Scientist: A tryptophan sits among the helical residues of a largely hydrophobic site on our target, the DUF1990 domain-containing protein from Mycobacteroides. The binder is a nanobody, and numbering runs sequentially along each chain.

Target: MRPRALTYGPAGATCPGQHGWPATPSDLRRFEQTICLGRGDDIWRTAAHAVLHWEVKRRSGFRVAPDRPVSEGAEFLISFGWGRLAVHEPVRIVAVAATDTRRGFAYGTLPGHPVSGEEAFIVHRDDDGTVFLTLRSLTQPAPSGFWRTMFPALLLAQKVFRRRYLKSLLP

Starting nanobody: QVQLQESGGGLVQAGGSLRLSCAASGNTSGIDYMGWYRQAPGKEREFVAGIMDDDTLYADSVKGRFTISRDNAKNTVYLQMNSLKPEDTAVYYCAALSLRGFVAYWGQGTQVTVSS

Predicted starting complex, target first:
């Protein structure tokens, strides 16, 4: 069986391993925001572990299956809500950053996801030991169907969830 | 179960104004998003304006002319439509969405007709 194709391209465009990232095509909505988590090795180790174990999503009300850390090429199902009304968001990890100063990953959307694009969660620290969480995303409407019609609502929902993500790793 | 009821549609001369209302009733505690969509004859339903908390979003074709607002005490969303054009003629639908399952609810629609 062939792997499912990502619904967007190019994969890895949020560049979680890099301080900066290139300009995107005009039809993809770009977002980046950083919050300070604190300072010191304990905060770094805790946040670096948490981000790679999906804790940004889990602490924001999502379930992520399977329950294991991210690895490049692995597929996950992110779910929100319960029962027959749950929303399922199939994704693939397209990049992992694992250096002394950056720990994070990017995932890309697979068919069935409510939107199309890529999202990255990055824990990083500077020379003085200050630790940050950075979110990056590239977003466009789903290719077709109900989710494309509801894209404006999903854009507004992203604002709510981004606030939750940014607060999710605060000590 | 949520029910949405639109009102305020009608016939108006170009350049005029209308205010649409959409009242939500039933089990409304989980509604996070409310918005307006429209469908002209022979066309696909299109987004007009949406609101979640204090954040709003508008289609380019209505920016500066339409304003969405929400009265949380009444579970009602409004669409103030100014400087109306014949191209605004459509059935206007209210929509609501819960973030907790992305369940969408739709009203039955109200006709807006803008004559030249």
């Amino acid at each position: 069986m062939r792997p499912r194709a990502l619904t967007y391209g190019p994969a890895g465009a949020t560049c979680p391993g890099q301080h900066g990232w290139p300009a995107t095509p005009s039809d993809l909505r770009r977002f980046e925001q950083t919050i300070c988590l604190g300072r010191g090795d304990d905060i770094w180790r805790t946040a670096a572990h948490a981000v790679l174990h999906w804790e940004v999503k889990r602490r924001s009300g999502f379930r992520v299956a399977p329950d294991r850390p991210v690895s490049e090429g692995a597929e996950f199902l992110i779910s929100f809500g319960w029962g027959r009304l749950a929303v399922h968001e199939p994704v693939r990890i397209v990049a992992v950053a694992a250096t002394d100063t950056r720990r994070g990953f990017a995932y890309g959307t697979l068919p069935g996801h409510p939107v199309s694009g890529e999202e990255a969660f990055i824990v990083h620290r500077d020379d003085d030991g200050t630790v940050f969480l950075t979110l990056r995303s590239l977003t466009q409407p789903a290719p077709s169907g109900f989710w494309r019609t509801m894209f404006p609502a999903l854009l507004l929902a992203q604002k709510v969830f981004r606030r939750r993500y940014l607060k999710s790793l605060l000590p | 179960q949520v029910q949405l009821q639109e009102s305020g549609g009608g016939l108006v001369q170009a350049g005029g104004s209308l205010r649409l209302s959409c009242a939500a009733s039933g089990n409304t505690s989980g509604i996070d998003y409310m918005g307006w969509y429209r469908q002209a004859p022979g066309k696909e339903r299109e987004f007009v304006a949406g609101i979640m908390d204090d954040d709003t979003l508008y289609a380019d074709s209505v920016k500066g002319r339409f304003t969405i607002s929400r009265d949380n005490a009444k579970n009602t969303v409004y669409l103030q439509m100014n400087s109306l054009k014949p191209e605004d003629t459509a059935v206007y639908y209210c929509a609501a969405l819960s973030l907790r399952g992305f369940v969408a609810y739709w009203g039955q629609g109200t006709q807006v007709t803008v004559s030249s």

Colleague: That tryptophan is the target's W147. Every structure and outcome here is computed, with no binding measured in an assay.

Scientist: Binder R100, in CDR3, rests against target F80. What about R to F at position 100?

Colleague: The mutant scores about level with the start, so R100 stays. The ring moves to target G81, W82 and L85, apparently trading one contact surface for another.

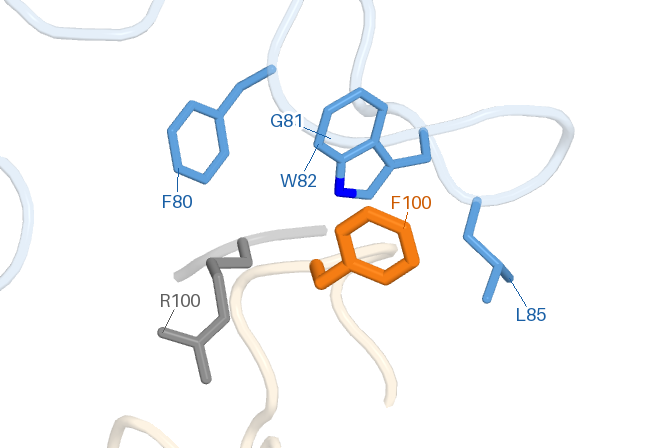
R to F at position 100 near target F80, G81, W82 and L85, with the old side chain gray, the new orange and the target blue. Throughout, dashed lines are the polar contacts of just the one model drawn; the text counts only contacts that most of the models share.

Scientist: Next come M to F at position 52, in CDR2, and V to W at position 103. The methionine contacts target L156, A157 and V160, while the valine grazes L85.

Colleague: Together they are expected to hurt. F52 keeps the same partners, W103 finds no steady one, and binder F102 loses target L154. Either bulky ring could be responsible.

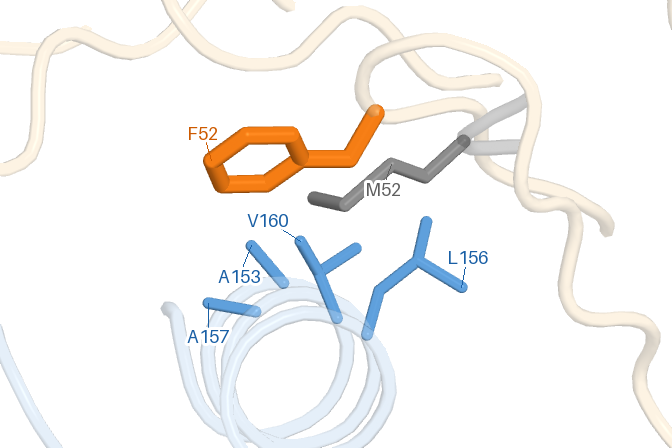
M to F at position 52, beside target L156, A157 and V160.

Scientist: And F to I at position 102? That CDR3 ring lies against target V87, W147 and L154.

Colleague: This scores above the start and becomes the best design so far. Isoleucine keeps V87 and W147 and exchanges L154 for F146. A smaller side chain may fit more comfortably here.

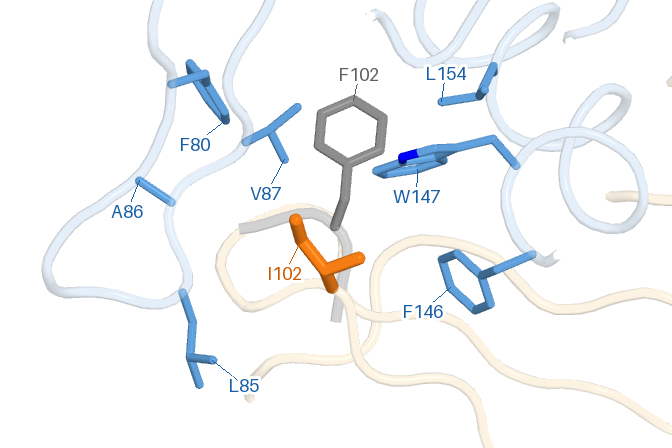
F to I at position 102, among target V87, F146, W147 and L154.

Scientist: Binder A104 touches target F146. What does A to Y at position 104 do?

Colleague: It is expected to give a weaker binder. Tyrosine still meets F146, but the binder's framework W106 loses target M150, suggesting that the ring crowds its neighbors.

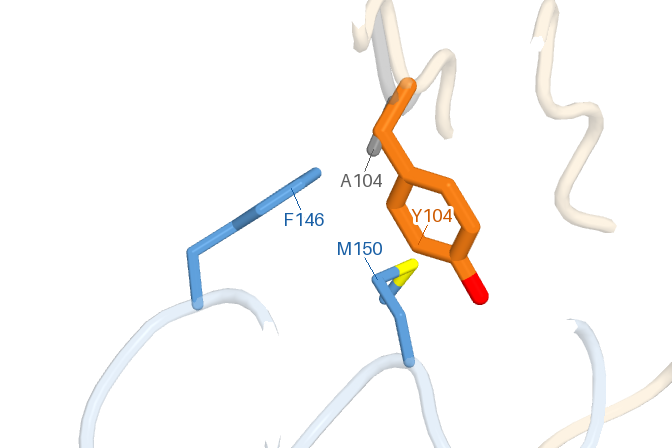
A to Y at position 104, near target F146 and M150.

Scientist: Take Y to F at position 33, in CDR1, with D to Q at position 53. The tyrosine lies on target A153 and L156, and the aspartate brushes V160.

Colleague: The pair is expected to help, and both carry forward. F33 keeps its partners, while Q53 settles against V160. Shedding a hydroxyl and a charge may suit this nonpolar surface, though this mutant cannot separate the effects.

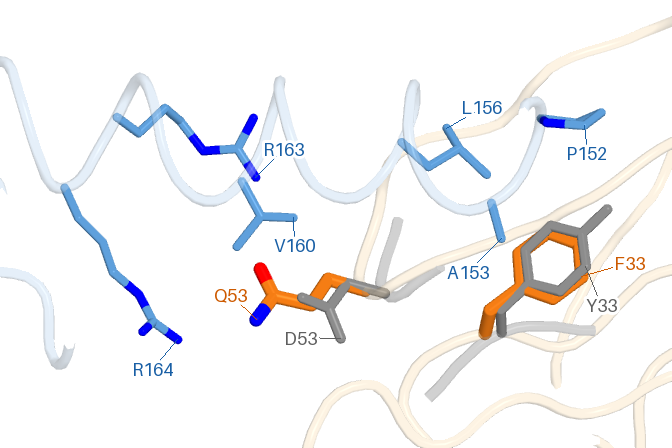
Y to F at position 33 and D to Q at position 53, near target A153, L156 and V160.

Scientist: What about I to A at position 102, where isoleucine contacts target V87, F146 and W147?

Colleague: Alanine scores above the best design so far and is kept. It touches only W147, so added contact cannot explain the gain. Perhaps less bulk lets CDR3 settle better.

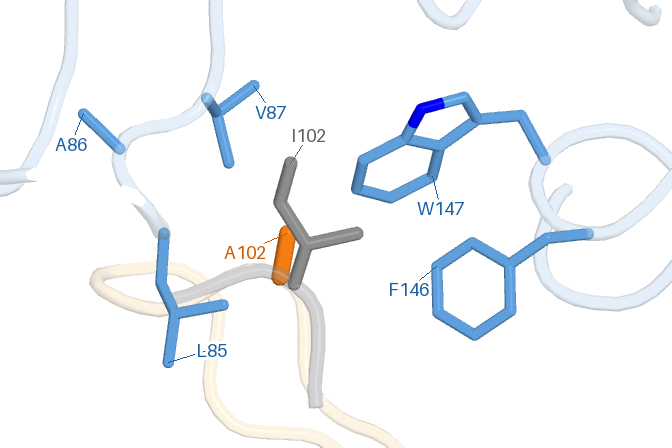
I to A at position 102, near target V87, F146 and W147.

Scientist: Binder G101 just skims target L85. How does G to S at position 101 fare?

Colleague: It is expected to make little difference, so glycine remains. Serine sits more firmly on L85, but that contact seems to add little.

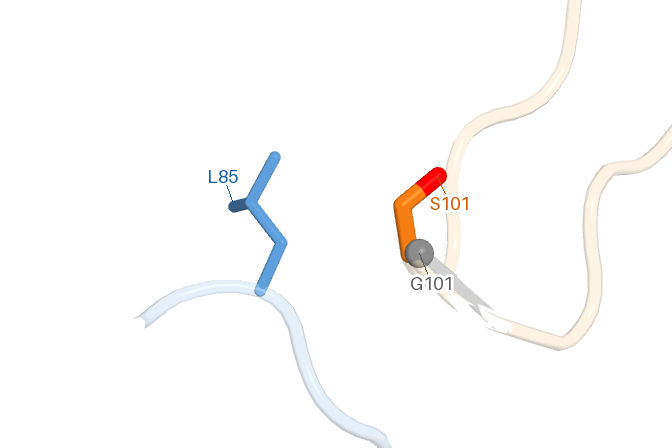
G to S at position 101, beside target L85.

Scientist: In CDR2, L57 nestles against target P152, L155 and L156. What about L to F at position 57?

Colleague: That scores below the best design so far. Phenylalanine has the same partners, so contacts offer no explanation. Branched leucine may simply match the surface better than a flat ring.

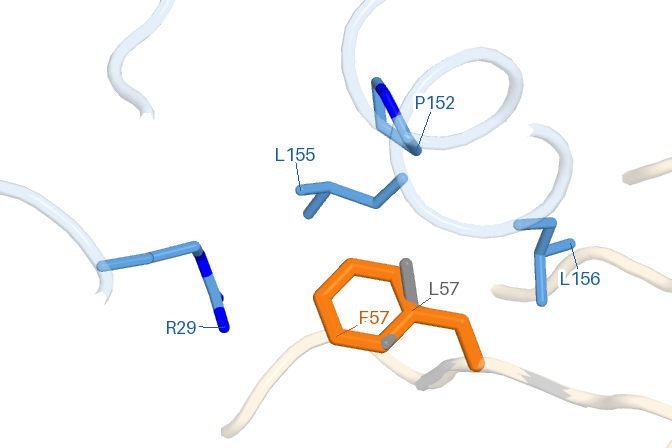
L to F at position 57, near target P152, L155 and L156.

Scientist: Consider M to L at position 52 with L to F at position 97. The methionine covers target L156, A157 and V160, and the CDR3 leucine meets F146 and M150.

Colleague: The score hardly moves, and neither is kept. L52 loses V160, while F97 adds W147 and A153. The effects might cancel, or both might be small.

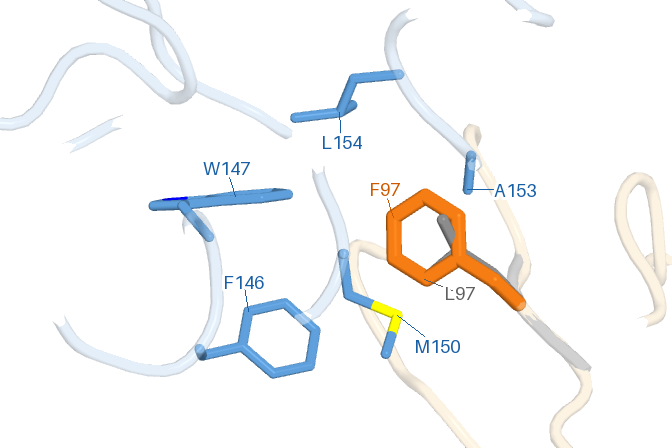
L to F at position 97, among target F146, W147, M150 and A153.

Scientist: What about F to Y at position 33, restoring the original residue where phenylalanine contacts target A153 and L156?

Colleague: The reversal is expected to hurt. The partners are unchanged, so the hydroxyl probably pays a cost for sitting by nonpolar residues. This supports phenylalanine independently of the mutation at 53.

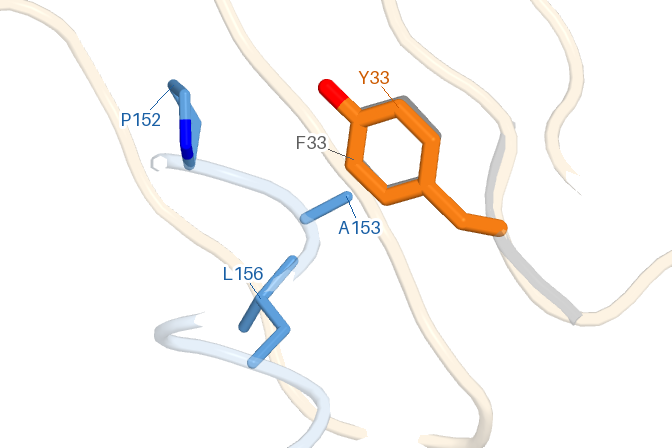
F to Y at position 33, near target A153 and L156.

Scientist: Now Q to W at position 53 and A to S at position 104. Glutamine touches target V160, and alanine touches F146 and M150.

Colleague: This mutant is expected to be a weaker binder. Both positions retain their partners, but binder M52 loses V160. Tryptophan may displace it, or serine may be too polar for its surroundings.

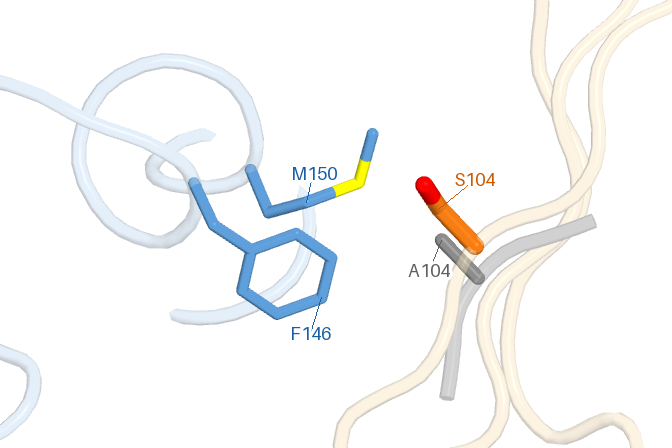
A to S at position 104, beside target F146 and M150.

Scientist: And T to P at position 56 with G to R at position 101? Threonine grazes target L156 and K159, and glycine grazes L85.

Colleague: They score much like the best design so far, which stands. P56 only brushes L156 and R101 only brushes L85, although binder R100 gains target W82. Both positions seem peripheral.

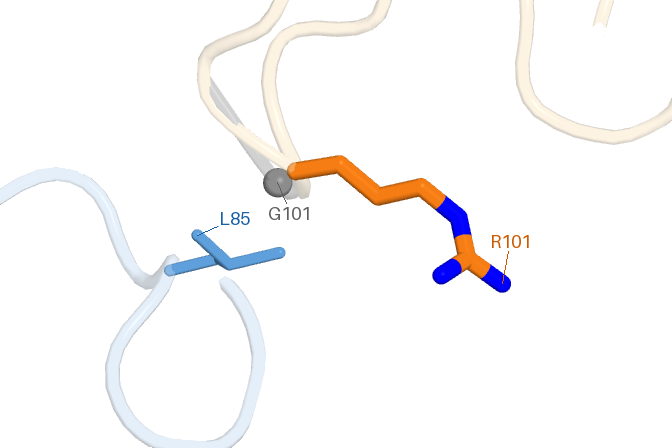
G to R at position 101, beside target L85.

Scientist: What happens with F to L at position 33, replacing the ring on target A153 and L156?

Colleague: It scores far below the best design so far. Leucine loses L156, and binder Y37 loses its hydrogen bond to the backbone of target T149. Binder Q53 and W106 also lose contacts, while D55 and T56 gain some. The ring may hold the whole interface in position.

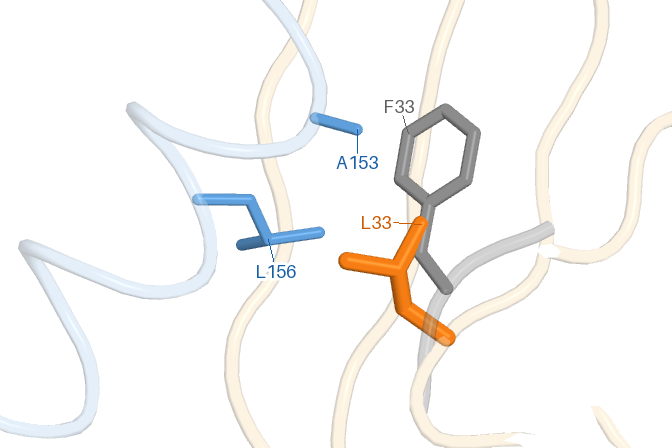
F to L at position 33, near target A153 and L156.

Scientist: Next are T to F at position 56, which skims target L156 and K159, and A to M at position 104, which contacts F146 and M150.

Colleague: This is expected to be a much weaker binder. F56 remains marginal, and M104 keeps only M150. Binder L97 loses F146, and W106 loses target T149 and M150. Crowding at 104 would fit the tyrosine result, though F56 could contribute.

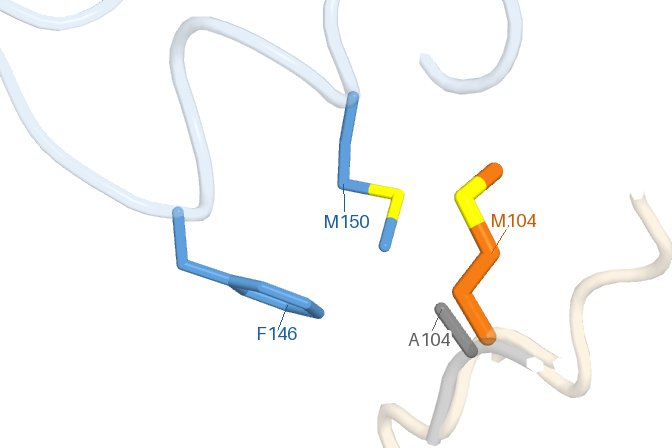
A to M at position 104, near target F146 and M150.

Scientist: Binder D55 touches target K159 and forms a salt bridge with R163, while T56 grazes L156 and K159. What about D to F at position 55 with T to I at position 56?

Colleague: The mutant is expected to be a stronger binder and becomes the best design so far. F55 lies across K159, V160 and R163, binder D54 takes over the salt bridge, and I56 stays marginal. Lysine and arginine have long carbon stems that can support a ring, although neither mutation is isolated.

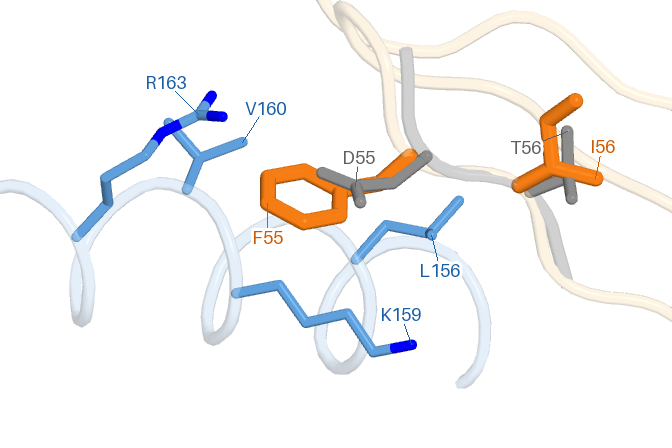
D to F at position 55 and T to I at position 56, near target L156, K159, V160 and R163.

Scientist: Then F to S at position 55, replacing that ring on target K159, V160 and R163, with G to A at position 101, at the edge of L85?

Colleague: These are expected to hurt. S55 only skims L156 and K159, A101 rests on L85, and binder L99 loses target A157. Earlier mutants tolerate changes at 101, so the missing ring is the likelier cause.

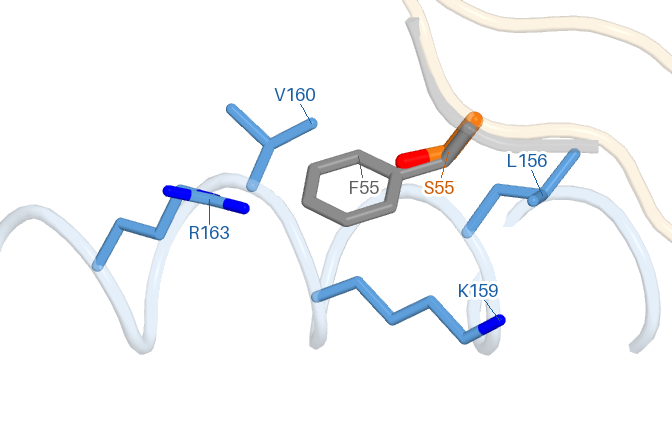
F to S at position 55, near target L156, K159, V160 and R163.

Scientist: How about L to S at position 97, where leucine meets target F146 and M150?

Colleague: No real change is expected, and leucine stays. Serine merely brushes M150 and A153, and binder L99 and W106 lose target F80 and M150, respectively. Binder F33 gains M150, which may compensate.

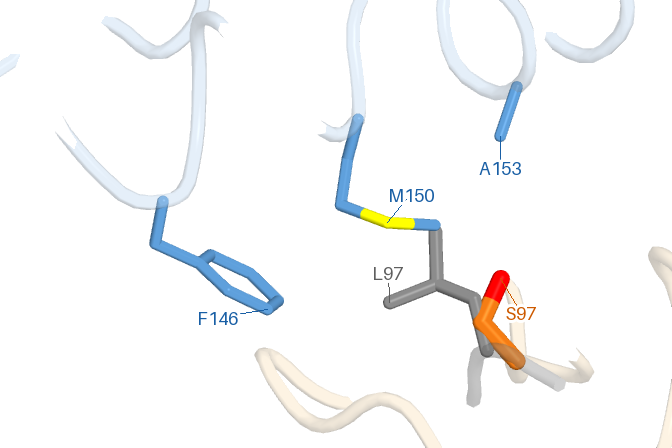
L to S at position 97, near target F146, M150 and A153.

Scientist: Take F to V at position 55 with I to S at position 56. The ring spans target K159, V160 and R163, and isoleucine grazes L156 and K159.

Colleague: The pair scores below the best design so far. V55 contacts L156 and K159 but misses V160 and R163, while S56 remains marginal. Valine's shorter reach is a plausible cause, though serine may share the blame.

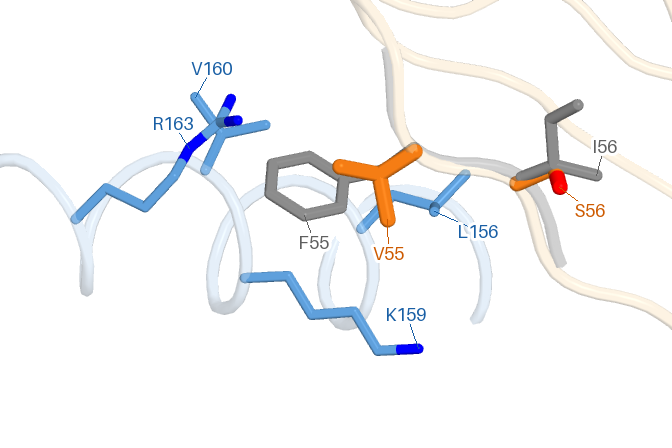
F to V at position 55 and I to S at position 56, near target L156, K159, V160 and R163.

Scientist: Which design is best overall?

Colleague: The one carrying F33, Q53, F55, I56 and A102. It scores far above the start, with a confidently predicted interface.

Final nanobody: QVQLQESGGGLVQAGGSLRLSCAASGNTSGIDFMGWYRQAPGKEREFVAGIMQDFILYADSVKGRFTISRDNAKNTVYLQMNSLKPEDTAVYYCAALSLRGAVAYWGQGTQVTVSS

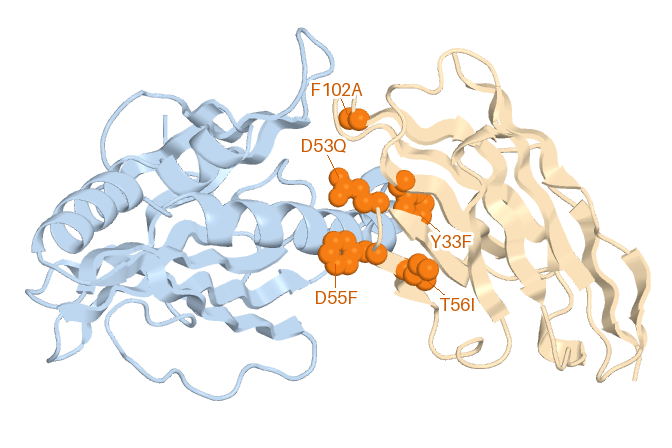
The final complex, with the target pale blue, the binder pale orange and side chains that differ from the start as orange spheres.

Scientist: So what does this target want from a binder?

Colleague: The predictions favor closely fitted nonpolar side chains along its helical face: phenylalanine at binder position 33 against target A153 and L156, with M52 and L57 alongside. The binder's framework Y37, F47 and W106 cover target T149, M150 and P152. At the basic end, they favor a ring at 55 across target K159, V160 and R163, with binder Q53 hydrogen bonding to R163 and D54 supplying the salt bridge, though these come from paired mutations.

Near target F146, W147 and M150, alanine is favored at binder positions 102 and 104, while 97, 100 and 101 appear tolerant. The predictions argue against bulk at 102 or 104, phenylalanine at 57, tyrosine or leucine at 33, and probably a short side chain at 55.